Designing a small binder for an ArsR family regulator

A proline sits at the start of a helix in the target, an ArsR family transcriptional regulator from Dethiosulfovibrio, offering both a nonpolar ring and a backbone oxygen. Facing it was a three-helix minibinder of 69 residues. However plausible they look, the structures and binding effects here were all computed, never measured.

Target sequence: MFKALGDPTRLGIVLELMETEKCVSEISSSLSISDSSTSHHLRSLRQLKLVKRRREGQKLFYSLDDHHVYLILTIGLEHQEHRGREEER

Starting binder: MGFLIDRFFYLLRNMPNMGYEFIRLATRLIRDNRRHARETSSKVERKTAEAMVRFLRKAIREHKARLNQ

Co-folded model of the target and the binder:
Amino acid sequence: MFKALGDPTRLGIVLELMETEKCVSEISSSLSISDSSTSHHLRSLRQLKLVKRRREGQKLFYSLDDHHVYLILTIGLEHQEHRGREEER
Amino acid sequence: MGFLIDRFFYLLRNMPNMGYEFIRLATRLIRDNRRHARETSSKVERKTAEAMVRFLRKAIREHKARLNQ
């Protein structure tokens, strides 16, 4: 299973990008985290090929990889139901 | 097929009864995420749970539109 999406911050980033592509500061503002934290997680998500990046002038915009949209959803649902808590089912 | 996204999409198109089970699961997850957003002390967890609610509501609406074809 994809452990990378068990982290609330990374899951939140993916969910924000489901709405539209965003730059780092927009994601940070939406999740109430720092730009450096956002950039760190985006680097990891890009290495996993879950997000992609395009450049526009001096800004970088992030979006989801089109081929992985439903995989991301399935993993997120599985993590809420089972793995993130262990718990409670 | 090894891709969960392709399998998930195939199931939605070819199993209408599975579609109602998706709506039930998504509705339950909305309730759970709203509760979590109220109870958590973590801002990022709250924002993530709120984003999940928005996504699940959109998914339910789109799925219901497919069922009405």

The binder's third helix made most of the initial contacts, from Lys43 against the target's Ser32 to Phe55 against its Leu15. Each design was built from, and compared with, the best so far, called the template.

The first design, with tryptophan in place of Glu45 and asparagine in place of Arg54, was predicted to hurt binding badly. Glu45 had rested on the target's Pro8, while Arg54 had formed salt bridges with its Glu16 and Glu19. No reliable pose emerged, and neither swap could be blamed alone.

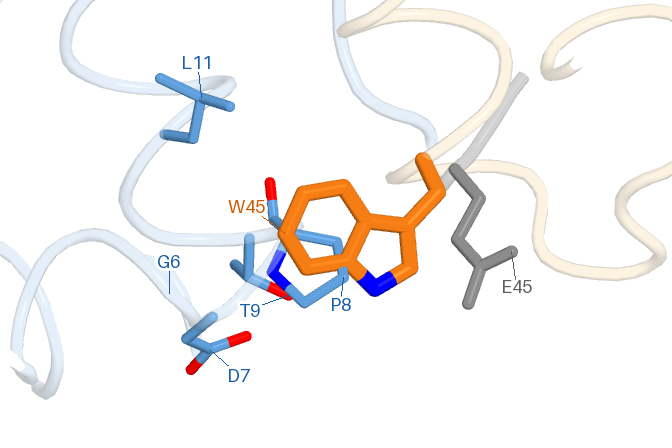
Tryptophan (orange) in place of Glu45 (gray), overlaid on the template's pose near target Gly6, Pro8 and Thr9 (blue). Throughout, dashed lines are the polar contacts of just the one model drawn; the text counts only contacts that most of the models share.

With valine in place of Thr48, the template was outperformed in predicted binding, and the swap was kept. Threonine had hydrogen-bonded to the backbone of target Pro8 and touched Leu11 and Gly12. Valine, lacking a hydroxyl, simply leaned on Pro8 and Gly12. The pose shifted, bringing binder Met1 and Ile5 onto target Pro8, which may have outweighed the contacts lost.

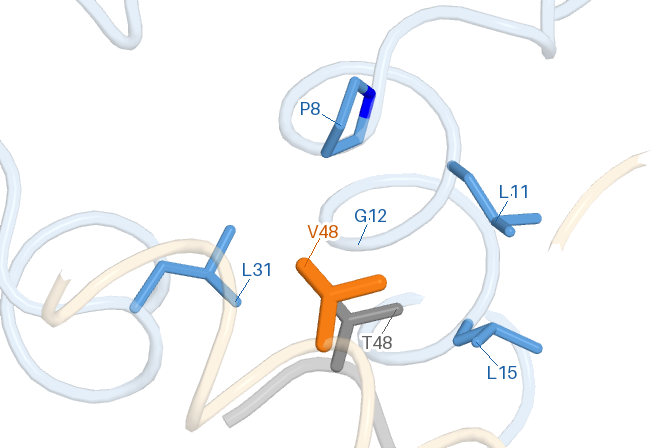
Valine in place of Thr48, near target Pro8, Leu11 and Gly12.

Next came tyrosine in place of Glu45, giving a looser predicted binder. Glu45 no longer had a steady partner. The tyrosine reached target Pro8, but the binder moved and its Val44 left target Thr9, so accommodating the ring may have cost more than it returned.

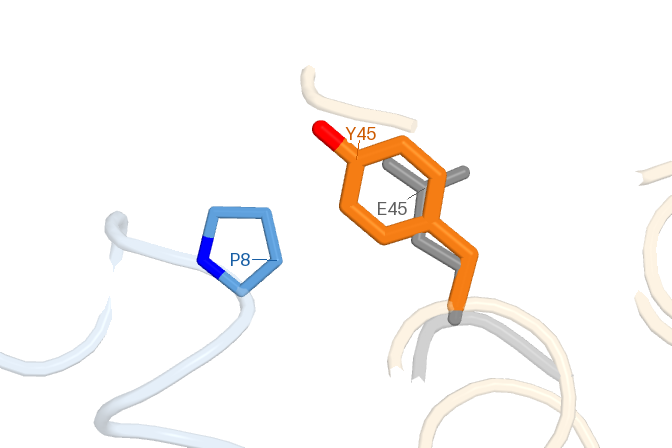
Tyrosine in place of Glu45, beside target Pro8.

Owing to leucine in place of Glu62, the modelled complex weakened. Neither residue held a steady contact from this spot late in the third helix, and binder Phe55 even regained target Met18. The contacts did not explain the loss.

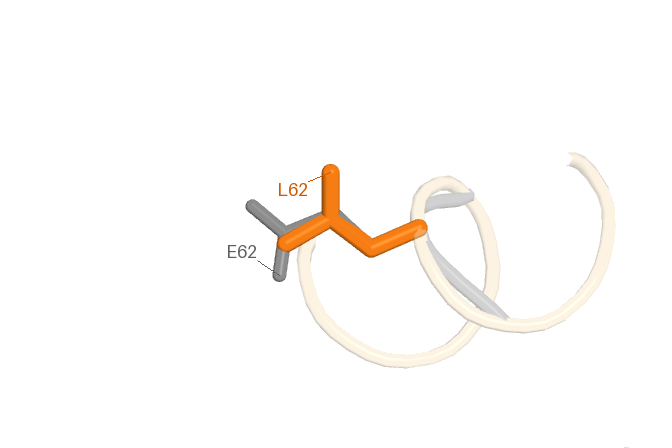
Leucine in place of Glu62, with no target residue close enough to draw.

For leucine in place of Phe55, the computed verdict was a large loss. The phenylalanine had lain against target Leu15 and Leu73, and without it the binder could not be placed with confidence. Being hydrophobic was apparently not enough, and the broad ring seemed to matter.

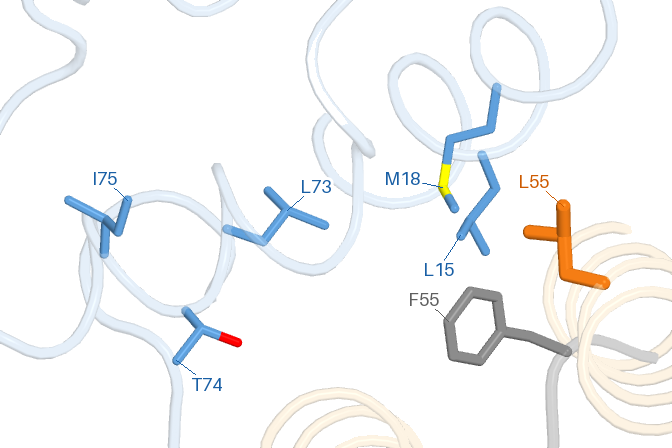
Leucine in place of Phe55, near target Leu15, Met18 and Leu73.

The design with glutamate in place of Arg28 and tyrosine in place of His36 had higher predicted affinity and became the template. Neither second-helix position held the target before or after, yet binder Met52 now met target Leu15, and binder Phe55 met target Met18. The effect was presumably indirect, and could have come from either swap or both.

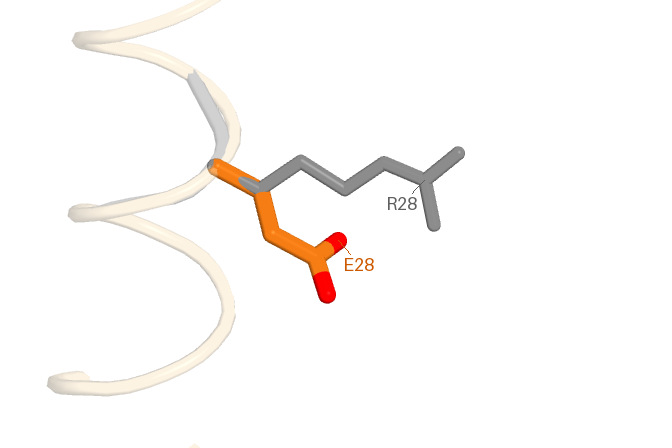
Glutamate in place of Arg28, with no target residue within drawing range.

Putting lysine in place of Phe55 hurt predicted binding severely. The ring had covered target Leu15 and Met18, and the lysine design found no dependable pose. A charged tip was probably a poor partner for those greasy side chains, and, as with leucine, the flat aromatic face was gone.

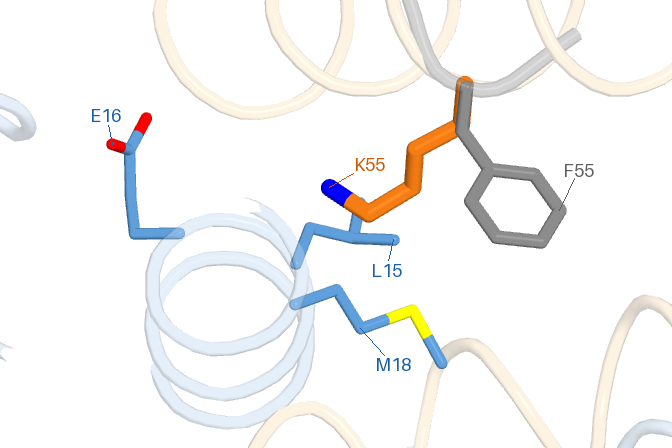
Lysine in place of Phe55, overlaid on the template's pose near target Leu15, Glu16 and Met18.

With phenylalanine in place of Ile5, the template remained by far the better predicted binder. Both side chains reached from the first helix to target Gly6, Pro8 and Leu11. But the pose shifted, parting binder Phe9 from target Phe2 and binder Val48 from target Pro8. The larger residue may have acted as a wedge.

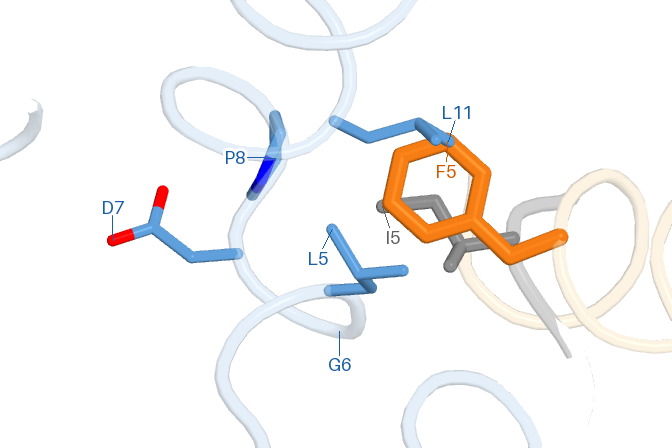
Phenylalanine in place of Ile5, near target Gly6, Pro8 and Leu11.

Isoleucine in place of Asn17 was evaluated with lysine in place of Arg54, and the modelled binder was much looser. Position 17, in a loop, had no steady contact either way. Lysine kept the salt bridge to target Glu19 but lost Glu16, and the pose moved. Arginine's forked tip may span two acids better, though the paired swaps left the cause uncertain.

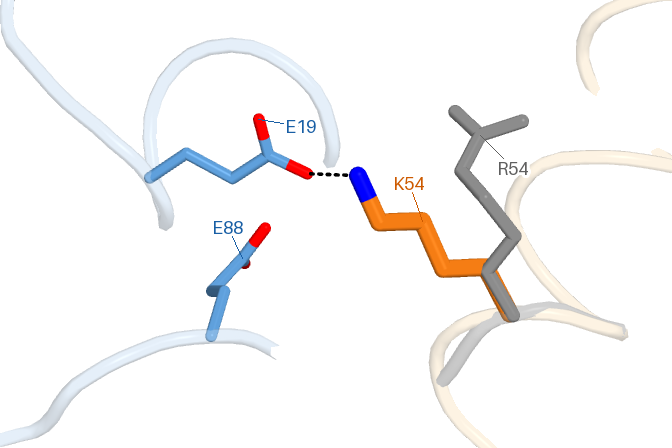
Lysine in place of Arg54, with target Glu19 and Glu88.

Owing to phenylalanine in place of Val48, the predicted complex weakened sharply. Valine had nestled against target Pro8 and Gly12, whereas the new design had no trustworthy pose. Glycine lets a neighbouring helix approach closely, which probably left no room for a ring.

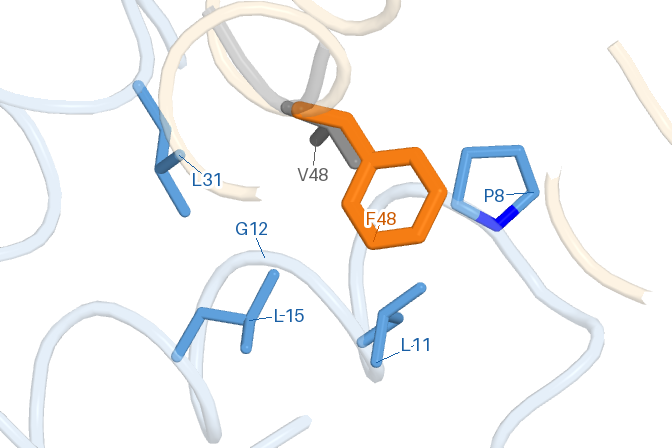
Phenylalanine in place of Val48, overlaid on the template's pose near target Pro8, Leu11 and Gly12.

For glutamate in place of Val44 with threonine in place of Arg54, the computed verdict was a heavy loss. Val44 had touched target Ile33, and Arg54 had paired with target Glu16 and Glu19. No convincing pose remained. A charge beside a nonpolar residue, the removal of the bridging arginine, or both could have been responsible.

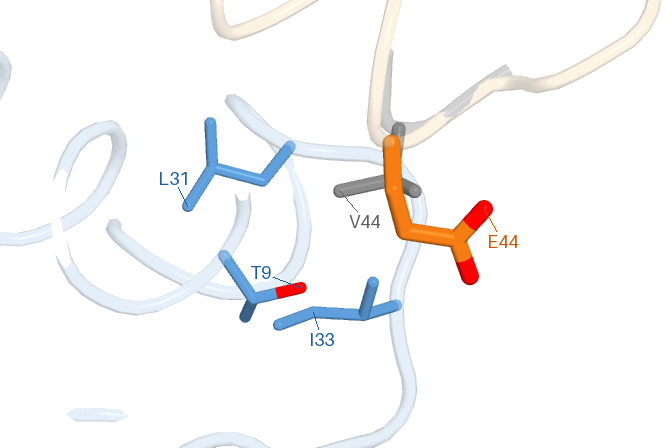
Glutamate in place of Val44, overlaid on the template's pose near target Thr9, Leu31 and Ile33.

The design with alanine in place of Ile5 and tryptophan in place of Phe8 had far lower predicted affinity. Tryptophan kept Phe8's contact with target Leu15 and added Met18, but alanine lost Ile5's hold on target Gly6, Pro8 and Leu11. Binder Met1, Val44 and Lys47 also lost contacts. Alanine may have been too short, although it was not tested alone.

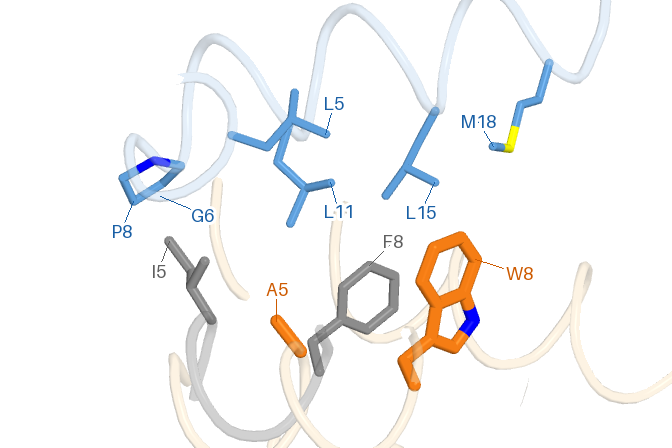
Alanine in place of Ile5 and tryptophan in place of Phe8, near target Pro8, Leu11, Leu15 and Met18.

Putting isoleucine in place of Val48 hurt predicted binding. It touched target Pro8 and Gly12 just as valine had, and binder Phe8 picked up target Leu11. The contacts showed no clear cause, though even one extra carbon might have crowded this spot.

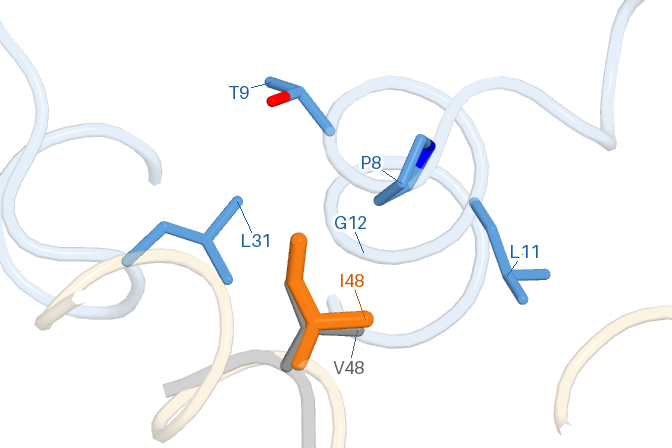
Isoleucine in place of Val48, near target Pro8, Thr9 and Gly12.

With threonine in place of Val48, the template was surpassed in predicted binding, and this return to the original residue was kept. Threonine retained valine's contacts with target Pro8 and Gly12, added Leu11 and restored the hydrogen bond to Pro8's backbone. Binder Glu45 also returned to that proline. Since valine had won earlier, the preference seemingly depended on the pose and second-helix sequence, both since changed.

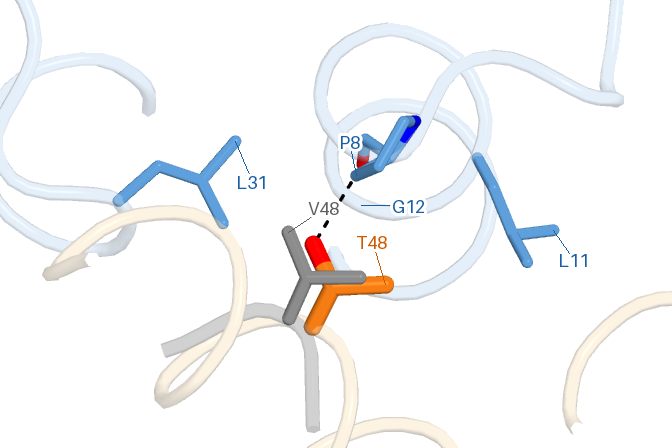
Threonine in place of Val48, near target Pro8, Leu11 and Gly12.

Valine in place of Phe8 came next, and the result was a looser binder in the prediction. The ring had reached target Leu15, but valine found no steady partner, and binder Phe9 lost target Leu11. The shorter side chain probably could not cross the gap.

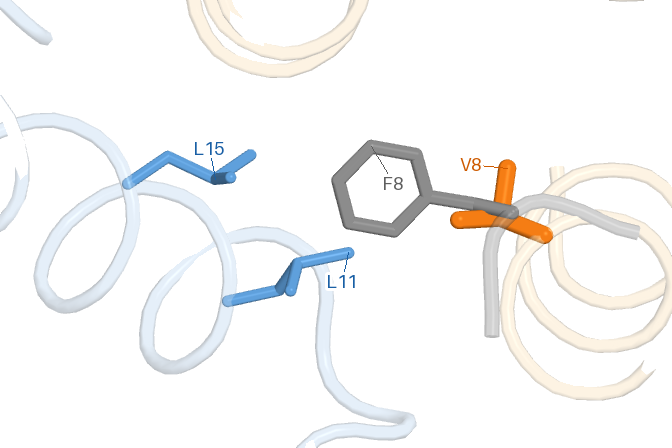
Valine in place of Phe8, near target Leu11 and Leu15.

With phenylalanine in place of Asp6, the modelled complex held about as well as before, and the template stayed unchanged. Aspartate had rested against the target's Met1, while the ring only grazed its Phe2. This position seemed too peripheral for added hydrophobic surface to help.

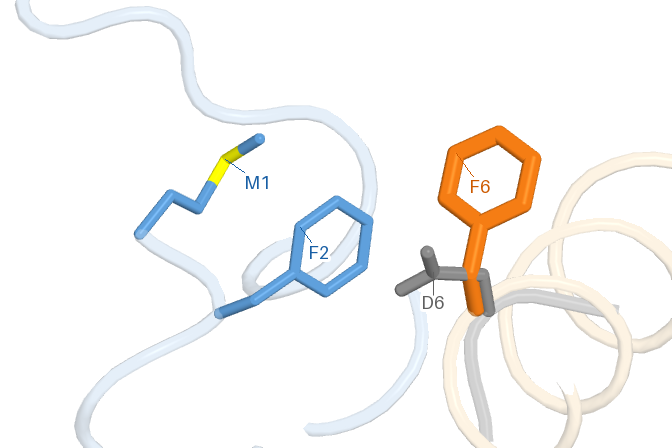
Phenylalanine in place of Asp6, near target Met1 and Phe2.

For leucine in place of Arg54, the computed verdict was a loss. The salt bridges to target Glu16 and Glu19 vanished with nothing to replace them, and binder Met52 slipped off target Leu15. Made alone, this swap suggested that the charge pairing itself was valuable.

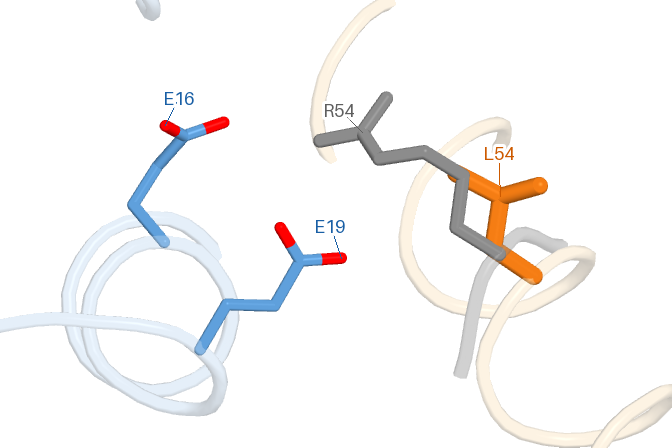
Leucine in place of Arg54, near target Glu16 and Glu19.

The design with glutamate in place of Arg54 had much lower predicted affinity. Position 54 lost both target glutamates, and a new salt bridge from binder Lys58 to target Glu19 did not compensate. Repulsion between like charges probably explained why this cost more than leucine had.

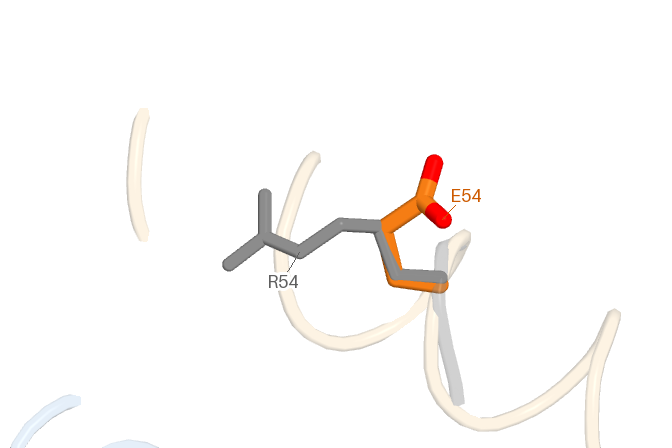
Glutamate in place of Arg54, with no target residue near enough to show.

The best design overall was the template with Thr48 restored: MGFLIDRFFYLLRNMPNMGYEFIRLATELIRDNRRYARETSSKVERKTAEAMVRFLRKAIREHKARLNQ

It differed from the start only by glutamate in place of Arg28 and tyrosine in place of His36, yet was predicted to bind far better, with a confidently modelled interface. Neither residue contacted the target steadily. The binder's first helix, initially against target Tyr70 and Leu71, now lay mainly along the target's N-terminal stretch.

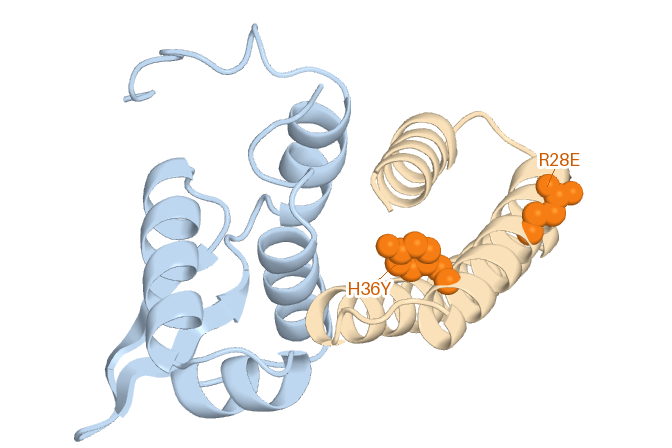
The final complex, with the target pale blue, the binder pale orange and the side chains that differ from the start as orange spheres.

Against this target, the predictions favored a small residue at binder position 48, facing target Pro8 and Gly12. Threonine, with its backbone hydrogen bond, did best in the final setting. They also favored Phe55 over target Leu15 and Met18, and Arg54 between target Glu16 and Glu19. On the binder's first helix, they preferred Ile5 beside the proline and the long reach of Phe8 toward target Leu15, while Val44, Ala51 and Met52 added nonpolar contacts from the third helix. The things they suggested avoiding were extra bulk at binder positions 5, 45 and 48, loss of the ring at 8 or 55, and a nonpolar or, worse, acidic residue at 54.